# An antibody Fv against a cyanobacterial IclR family regulator

This site poses a mixed chemical problem. Greasy side chains lie among acidic ones on a helical face, so a binder has to cover hydrocarbon without stranding a carboxylate. Beside that face runs an extended C-terminal segment whose backbone offers hydrogen bonds. The target is an IclR family transcriptional regulator from Cyanophyceae, possibly just one domain of it. Nothing here is measured: every structure and every effect on binding is a prediction.

Target sequence: MPFTIIAPTPGLTTRDRILELILTHPEGITVKRLSDRLNRPISMVQRCLKDLTALKIVRAKLSQDNKQWIYSPAVSNSVKID

Starting Fv: VH: QVQLVQSGAEVKKPGSSVKVSCKASGGTLSNYVISWVRQAPGQGLEWMGWIFLSLRLANYAQKFQGRVIITADESSNTAYMELNSLKSEDTAVYYCAKDPRDPLIPSVLSYFNGMDIWGQGTMVTVSS VL: DIVLTQTPLSLPVSLGDQASISCRSSQSLQFSLLSKSLHWYLQKPGQSPKLLIYKVSNRASGVPDRFSGSGSGTDFTLKISRVEAEDLGVYFCSQSFIPLPVTFGAGTKLELK

The predicted pose of the binder on its target:
């Protein structure tokens, strides 16, 4: 099955586009990668991520080297199934 | 045409458990988000949880956390909701419903479409 | 959780009337996608709920054009331009936006005077 490349959806705000990228990257995505993919300032991306985190839509954790935040979908009321 | 057909009505004693089935036809269950919603007699709709098979996740409403288990059997194309430690307040019609999300086209727009197909409902009566 | 408050809870009408039902969410929305996660259902007596309007304003398949939905932010409205007998029942608004919990309004009963 071929890998589908995700293009930005027309008519979405920067905040909507950040959410779309996070929801399609369950392994996590960094602020820098979001900024690069969207061609938006890091400060704008950080403000959107603060809002999304406060709404419990996304969560952050530190990378293994503790140098950058990795954002992924929030799963606080979710459980993994097998 | 996708259809969701649920198991039949059940009468249960307090403290027992119930497991309601929801068999999909005309579509593949693993392509959907399946929600479970209940309705007590004369009352409104209460969401219990969903299962999102493409992500291998289930999500439960806080009220039911610890009492509800939502599962699926892909080989029989059937979702299940099990509610444990039944009380008389659990007397309700239990519905399964699907969201037409397409996990093969990852876009935020694919998951805002609502519950488009509902099962016929399963009456569960909890009485002494 | 997002609380949805429907008004009125009971709406008596005559056939041919216009009807309007309000749904207000407890969350001050900062993202347009979150506000677009609002849907409307009709439950007729003895039946399962049926989807009428999804994503605020889109009619589900087979829904007549006398039904329209609108709104943004925290305020949403369902309108019926001319009520017919088949429109009687209980209307629910609902919000779903993964990964947030799904919530429903308490319902609005559309009934004959």
């Amino acid at each position: 099955m071929p890998f589908t490349i995700i293009a930005p959806t027309p008519g979405l705000t920067t905040r909507d586009r950040i959410l779309e990228l996070i929801l399609t990257h369950p392994e996590g995505i960094t602020v820098k990668r979001l900024s690069d993919r969207l061609n938006r300032p890091i400060s704008m991306v950080q403000r959107c991520l603060k809002d999304l985190t406060a709404l419990k839509i996304v969560r952050a954790k530190l990378s293994q080297d503790n140098k950058q935040w990795i954002y992924s979908p929030a799963v606080s009321n979710s459980v993994k199934i097998d | 045409q996708v259809q969701l057909v649920q198991s039949g009505a059940e009468v249960k004693k307090p403290g027992s458990s119930v497991k309601v089935s929801c068999k999909a036809s005309g579509g593949t269950l693993s392509n959907y988000v399946i929600s479970w919603v209940r309705q007590a007699p004369g009352q409104g709709l209460e969401w219990m949880g969903w299962i999102f098979l493409s992500l291998r996740l289930a999500n439960y409403a806080q009220k039911f956390q610890g009492r509800v288990i939502i599962t699926a059997d892909e080989s029989s194309n059937t979702a299940y909701m099990e509610l444990n430690s039944l009380k008389s307040e659990d007397t309700a019609v239990y519905y399964c419903a699907k969201d037409p999300r397409d996990p093969l086209i990852p876009s935020v727009l694919s998951y805002f479409n609502g519950m488009d197909i509902w099962g016929q409902g399963t009456m569960v009566t909890v009485s002494s | 959780d997002i609380v949805l408050t429907q008004t009125p809870l009971s709406l008596p009408v005559s056939l041919g009337d216009q009807a309007s039902i309000s749904c207000r969410s407890s969350q001050s929305l900062q993202f347009s996608l979150l506000s677009k996660s609002l849907h409307w259902y009709l439950q007729k007596p003895g039946q399962s709920p049926k989807l009428l309007i999804y994503k605020v304003s889109n009619r589900a398949s087979g829904v007549p054009d006398r039904f329209s939905g609108s709104g943004s932010g925290t305020d949403f409205t369902l309108k019926i331009s001319r009520v017919e007998a088949e429109d009687l029942g209980v209307y629910f608004c609902s919000q779903s936006f993964i990964p947030l919990p799904v919530t429903f309004g308490a319902g609005t009963k559309l009934e004959l005077k």

Residues are numbered sequentially along each chain, not by an antibody scheme.

At the start, heavy-chain Arg56, Ala58 and Tyr60, in and just after CDR-H2, pair backbone to backbone with target Ile81, Val79 and Asn77. In CDR-H3, heavy-chain Ser107 and Val108 meet target Glu20. CDR-L1 lies against target Leu12, Asp16 and the region around Leu55, while CDR-L3 covers target Leu19 and Ile57. Each mutant is made from the running best, initially this design, and compared with it.

## The light-chain loops and the tip of CDR-H3

Light-chain Gln30Asp leaves predicted affinity about the same. The CDR-L1 glutamine only grazes target Arg15. An aspartate could in principle pair with that arginine, but it finds no steady partner, and the binder settles into a shifted pose.

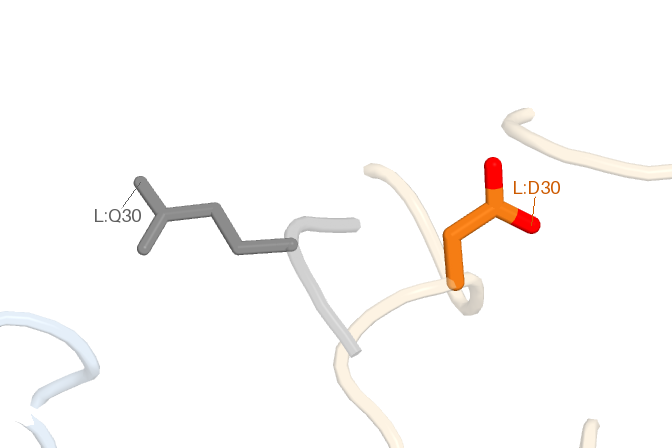
Light-chain Gln30Asp, with the old binder overlaid on the new pose and no target residue near enough to draw; close-ups show the old side chain in gray, the new one in orange and target residues in blue. In every panel, a dashed line is a polar contact in that particular model; the text follows the consensus of the predictions, so the two can differ.

With light-chain Leu100Met, the prediction is essentially level. The CDR-L3 leucine rests on target Ile57, whereas the more flexible methionine only brushes target Lys56 and Val75. This particular hydrophobic contact seems dispensable.

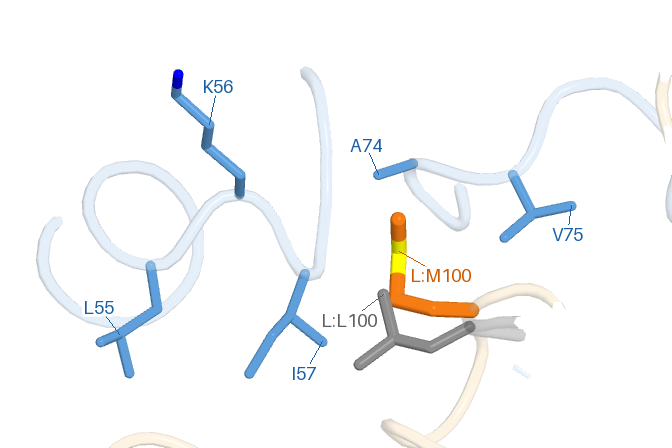
Light-chain Leu100Met beside target Leu55, Lys56, Ile57, Ala74 and Val75.

Heavy-chain Val108Ala is predicted to bind about as well as the running best. The valine in CDR-H3 leans on target Glu20, and alanine is too short to keep a steady contact. That packing apparently contributes little in the starting design.

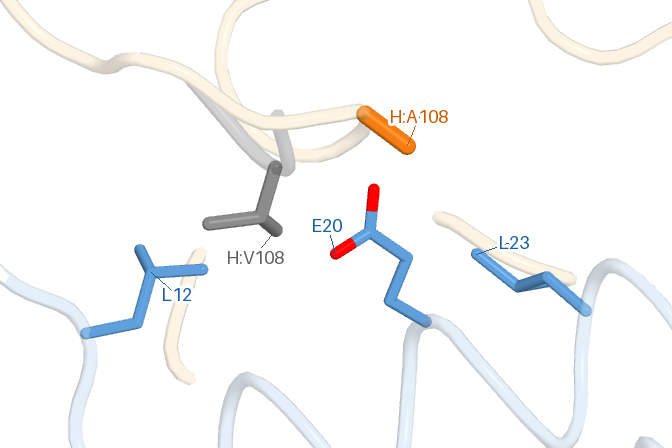
Heavy-chain Val108Ala with target Leu12, Glu20 and Leu23.

Light-chain Leu34Glu comes out even in the prediction. The CDR-L1 leucine skims target Leu55, and the glutamate engages nothing consistently. The pose moves and light-chain Phe31 leaves target Arg15, Leu52 and Leu55, which suggests that those contacts are not essential.

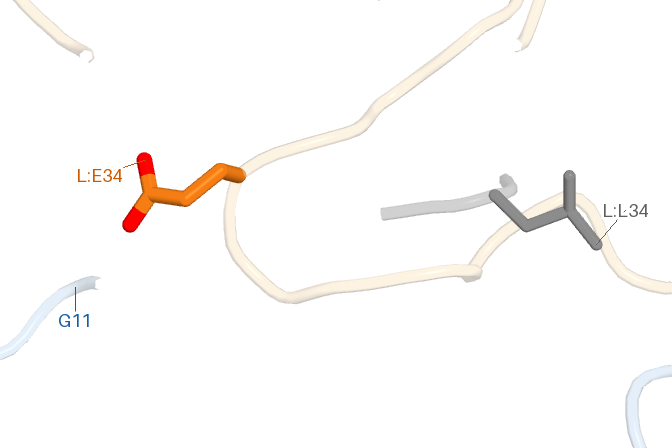
Light-chain Leu34Glu near target Gly11, with the old binder overlaid on the new pose.

Light-chain Pro99Thr performs much like the running best in silico. Proline in CDR-L3 sits against target Ile57. Threonine keeps that contact, reaches target Leu23 and hydrogen bonds to the Ile57 backbone. However, the pose shifts, and among other rearrangements heavy-chain Asn59 loses its hydrogen bond to target Ser78. Gains and losses may cancel.

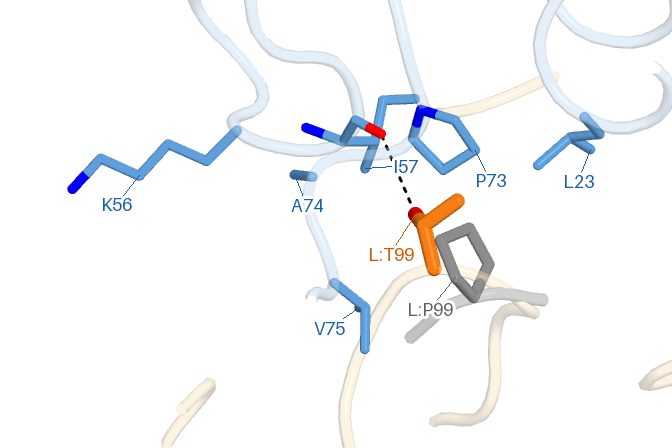
Light-chain Pro99Thr among target Leu23, Lys56, Ile57, Pro73, Ala74 and Val75.

## The heavy-chain loops and the target's C-terminal segment

Heavy-chain Leu104Gln makes no appreciable difference to predicted binding. Neither side chain at this CDR-H3 position has a lasting contact with the target, so the added amide has no partner there.

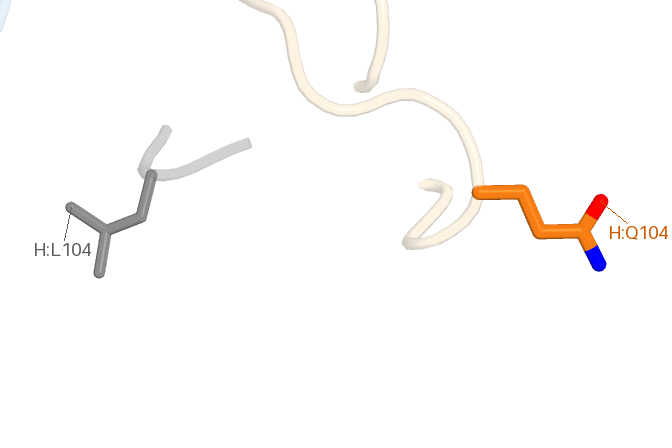
Heavy-chain Leu104Gln, with the old binder overlaid on the new pose and no target residue close enough to draw.

For heavy-chain Leu53Phe, predicted affinity holds steady. Leucine and phenylalanine both lie at the very edge of target Ile81, so the larger ring in CDR-H2 seems to bury little more. Nearby, heavy-chain Arg56 settles against Ile81 without evident benefit.

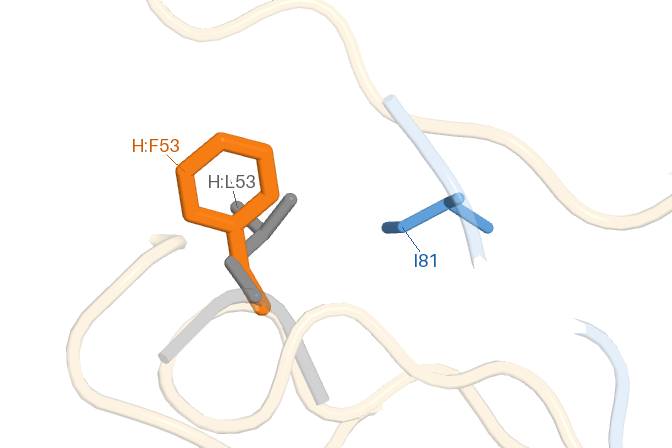
Heavy-chain Leu53Phe next to target Ile81.

Heavy-chain Leu57Arg finishes level in the prediction. The CDR-H2 leucine lies against target Lys80. Arginine stretches along target Ser78, Val79 and Lys80 and hydrogen bonds to Ser78, but heavy-chain Asn59 gives up its own bond to that serine. One partner appears simply to replace another.

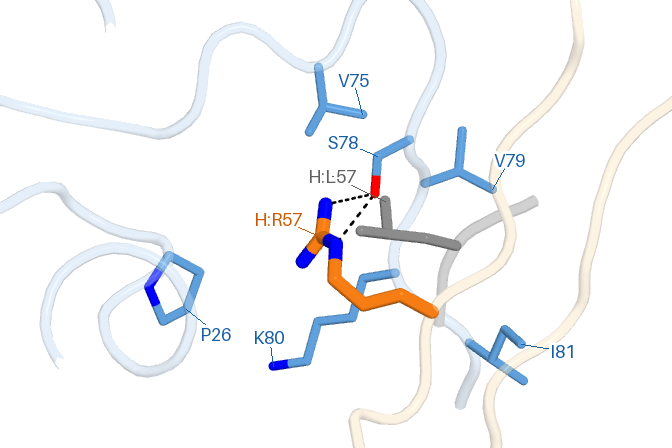
Heavy-chain Leu57Arg with target Pro26, Val75, Ser78, Val79, Lys80 and Ile81.

Heavy-chain Leu104Thr is predicted to bind neither better nor worse. Like leucine and glutamine, threonine makes no steady contact from here. Heavy-chain Arg56 gains a hydrogen bond to the backbone of target Asp82, to no clear effect. The starting design remains the running best.

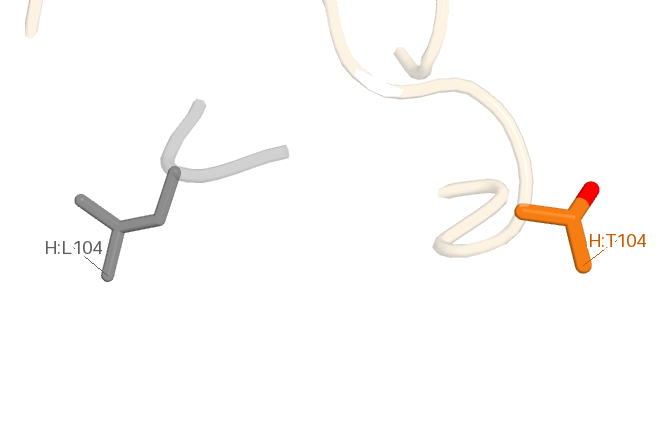
Heavy-chain Leu104Thr, with the old binder overlaid on the new pose and no target residue within drawing range.

## CDR-H3 and CDR-L3 at the helical face

Heavy-chain Leu109Tyr is predicted to bind better and becomes the running best. The leucine has no consistent hold on the target. Tyrosine lies against target Leu12, Asp16 and Leu19 and hydrogen bonds to the Asp16 backbone, while heavy-chain Pro106 comes to rest on Leu12. A ring that covers hydrocarbon and carries a polar tip plausibly suits this mixed surface.

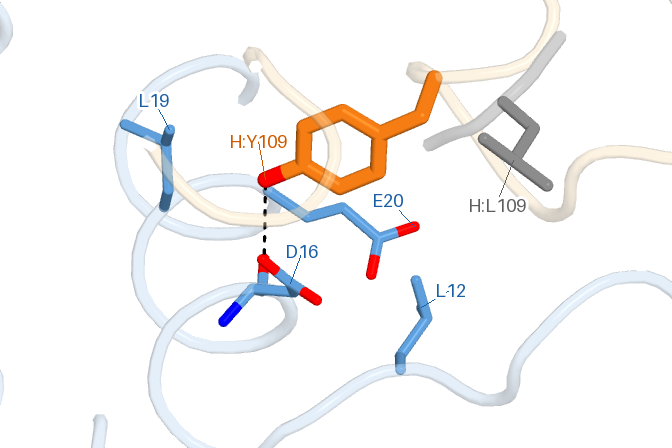
Heavy-chain Leu109Tyr with target Leu12, Asp16, Leu19 and Glu20, the old binder overlaid on the new pose.

With heavy-chain Pro100Arg, predicted affinity increases, and the change is carried forward alongside heavy-chain Tyr109. Neither proline nor arginine touches the target steadily, so the effect looks indirect. Heavy-chain Trp50 and Val108 now meet target Leu23, and light-chain Leu34 meets target Leu12, although light-chain Leu33 leaves target Asp16. Replacing a rigid proline near the base of CDR-H3 may let the loops seat differently.

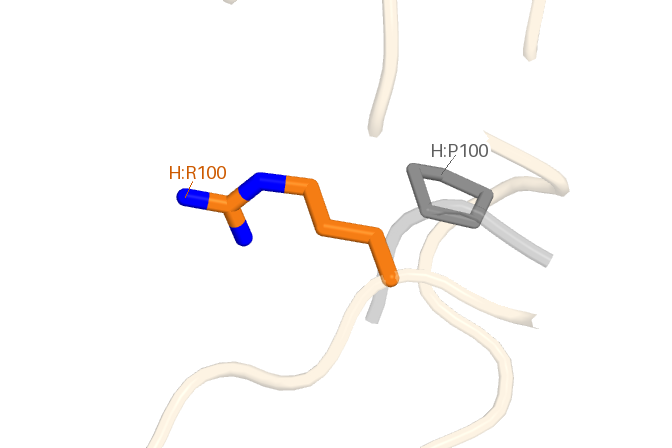
Heavy-chain Pro100Arg, with no target residue near enough to draw.

Light-chain Ile98Leu comes out behind in the prediction and is dropped. Both isomers contact target Leu23 from CDR-L3, but their neighbors fare differently. Heavy-chain Trp50 and Val108 lose Leu23, and light-chain Pro99 loses target Leu19, despite a new hydrogen bond from heavy-chain Tyr109 to the target Glu20 backbone. Moving the branch one carbon outward may disturb a closely fitted hydrophobic cluster.

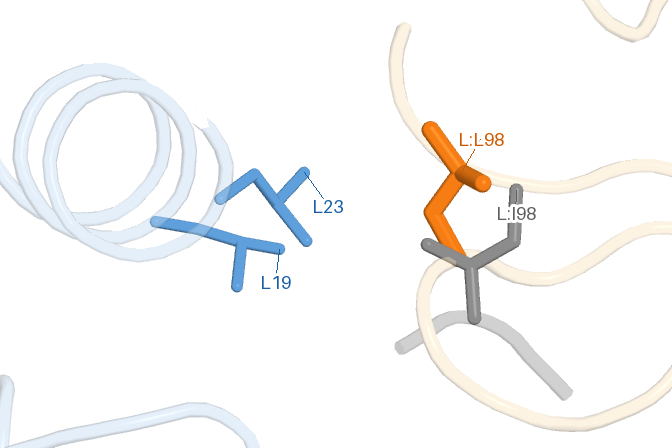
Light-chain Ile98Leu against target Leu19 and Leu23.

Heavy-chain Pro106Lys outperforms the running best in silico and joins the two retained changes. The proline rests on target Leu12, while lysine merely grazes target Thr9, so its own contacts do not explain the gain. Elsewhere, the backbone of heavy-chain Val108 takes over from heavy-chain Ser107 in hydrogen bonding to target Glu20, and Val108 leaves target Leu23. Light-chain Ser35 bonds to target Asp16, and heavy-chain Gln65 meets target Asn77. A less constrained CDR-H3 may allow a better arrangement around the two carboxylates.

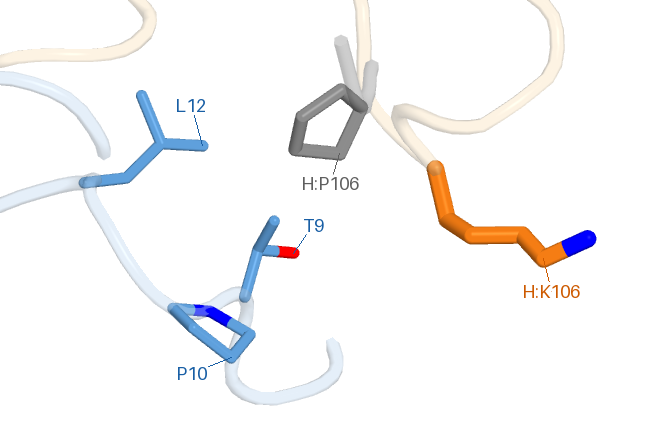
Heavy-chain Pro106Lys near target Thr9, Pro10 and Leu12.

Light-chain Phe97Leu leaves the prediction about where it is and is not kept. Phenylalanine in CDR-L3 spans target Leu19 and Ile57, whereas leucine only brushes Ile57. Light-chain Ile98 picks up Leu19, and light-chain Gln27 hydrogen bonds to the backbone of target Leu55, which may compensate for the missing ring.

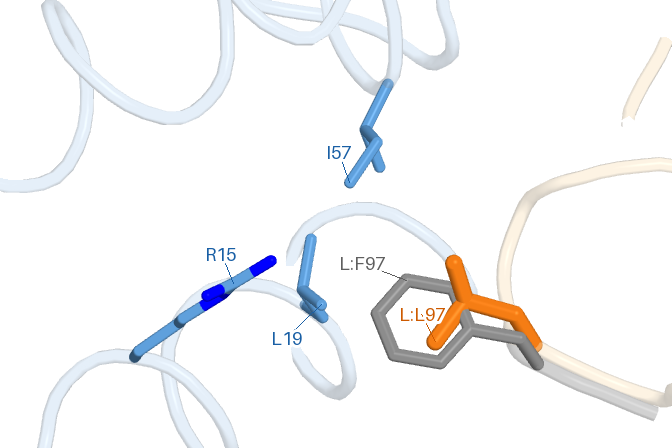
Light-chain Phe97Leu with target Arg15, Leu19 and Ile57.

Heavy-chain Val108Tyr is predicted to bind far worse. Tyrosine keeps the valine's packing and backbone hydrogen bond with target Glu20, and even adds target Leu23. Yet heavy-chain Trp50 loses Leu23, light-chain Phe97 loses target Leu19, and light-chain Ser35 loses its bond to target Asp16. Since alanine is tolerated here in the starting design, the likely trouble is bulk that displaces other contacts.

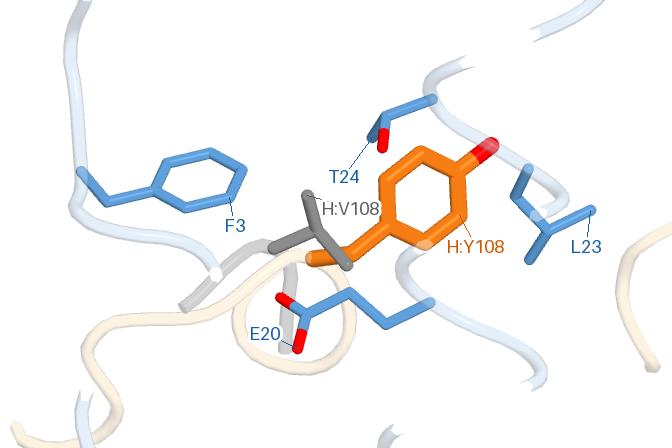
Heavy-chain Val108Tyr with target Phe3, Glu20, Leu23 and Thr24.

For light-chain Ile98Val, predicted affinity is little changed, and the running best stands. Valine keeps the isoleucine's contact with target Leu23 and adds target Leu19, while light-chain Pro99 slips off target Ile57. Valine and isoleucine both branch at the beta carbon and leucine does not, so shape may matter more than size here.

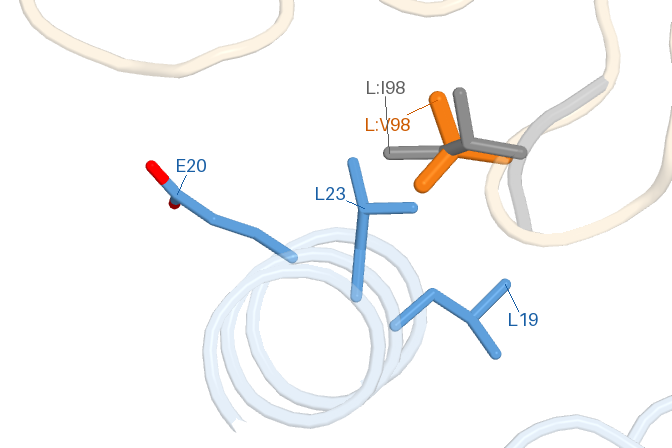
Light-chain Ile98Val beside target Leu19, Glu20 and Leu23.

With heavy-chain Ser107Lys, predicted affinity decreases sharply. The serine now only skims target Leu12 and Glu20. Lysine lies against Glu20 but forms no salt bridge, despite the opposite charges. Light-chain Ser35 loses target Asp16 and light-chain Phe97 loses target Leu19, suggesting that the long side chain unsettles the fit across the helix.

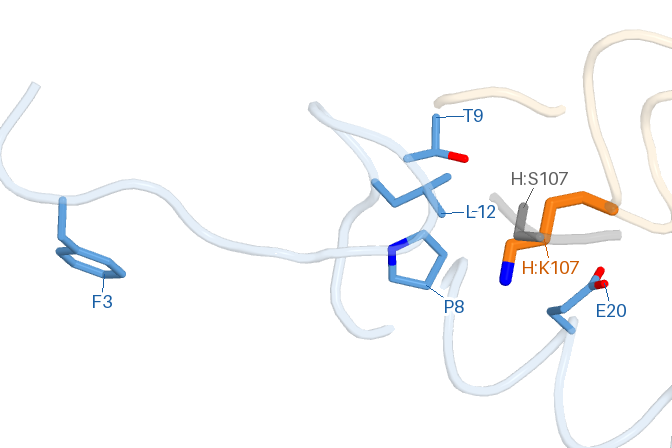
Heavy-chain Ser107Lys with target Phe3, Pro8, Thr9, Leu12 and Glu20.

Light-chain Phe97Trp underperforms by a wide margin in silico. Tryptophan holds neither of the phenylalanine's partners, target Leu19 and Ile57. Heavy-chain Trp50 also comes off target Leu23, and the bond from light-chain Ser35 to target Asp16 disappears. Because the smaller leucine is tolerated, the indole is probably too large to fit without disturbing its surroundings.

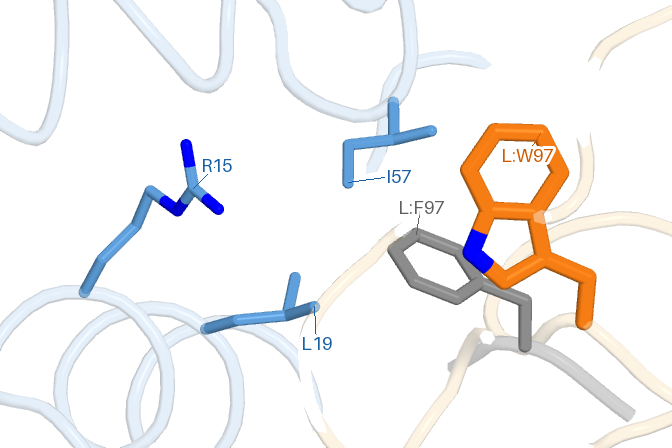
Light-chain Phe97Trp with target Arg15, Leu19 and Ile57.

## The assembled interface

The best design overall carries heavy-chain Pro100Arg + Pro106Lys + Leu109Tyr, all in CDR-H3, with the light chain unchanged. It is predicted to bind far better than the starting design, and its interface is modelled with confidence.

Final Fv: VH: QVQLVQSGAEVKKPGSSVKVSCKASGGTLSNYVISWVRQAPGQGLEWMGWIFLSLRLANYAQKFQGRVIITADESSNTAYMELNSLKSEDTAVYYCAKDRRDPLIKSVYSYFNGMDIWGQGTMVTVSS VL: DIVLTQTPLSLPVSLGDQASISCRSSQSLQFSLLSKSLHWYLQKPGQSPKLLIYKVSNRASGVPDRFSGSGSGTDFTLKISRVEAEDLGVYFCSQSFIPLPVTFGAGTKLELK

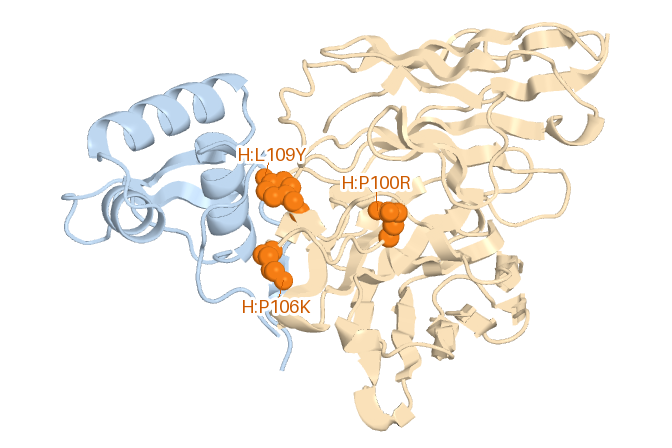
The whole final complex, with the target in pale blue, the binder in pale orange and the side chains that differ from the start as orange spheres.

## What this target wants from a binder

Along the C-terminal segment, the modelled interface rests on backbone pairing: heavy-chain Arg56, Ala58 and Tyr60 with target Ile81, Val79 and Asn77. Heavy-chain Arg56 adds a salt bridge to target Asp82, and heavy-chain Asn59 a hydrogen bond to target Ser78. The side-chain changes tried near this segment bring no predicted gain.

Over target Leu19, Leu23 and Ile57, the predictions favor a close-fitting hydrophobic cover, supplied by heavy-chain Trp50 and Phe112 and by light-chain residues 97 to 100. Light-chain position 97 accepts phenylalanine or leucine, and position 98 the beta-branched isoleucine or valine.

Around the acidic residues, they favor tyrosine at heavy-chain position 109, against target Leu12 and Asp16, and compact hydrogen-bond donors: light-chain Ser32 and Ser35 for Asp16, and the backbone of heavy-chain Val108 for target Glu20. They also prefer arginine and lysine to the prolines at heavy-chain positions 100 and 106, probably through loop shape, although these mutants do not separate shape from charge.

What the predictions disfavor is leucine at light-chain position 98 and, much more strongly, added bulk at heavy-chain positions 107 and 108 or light-chain position 97. All three bulky mutants lose the bond from light-chain Ser35 to target Asp16, so a new contact here is best judged by what it costs the rest of the interface.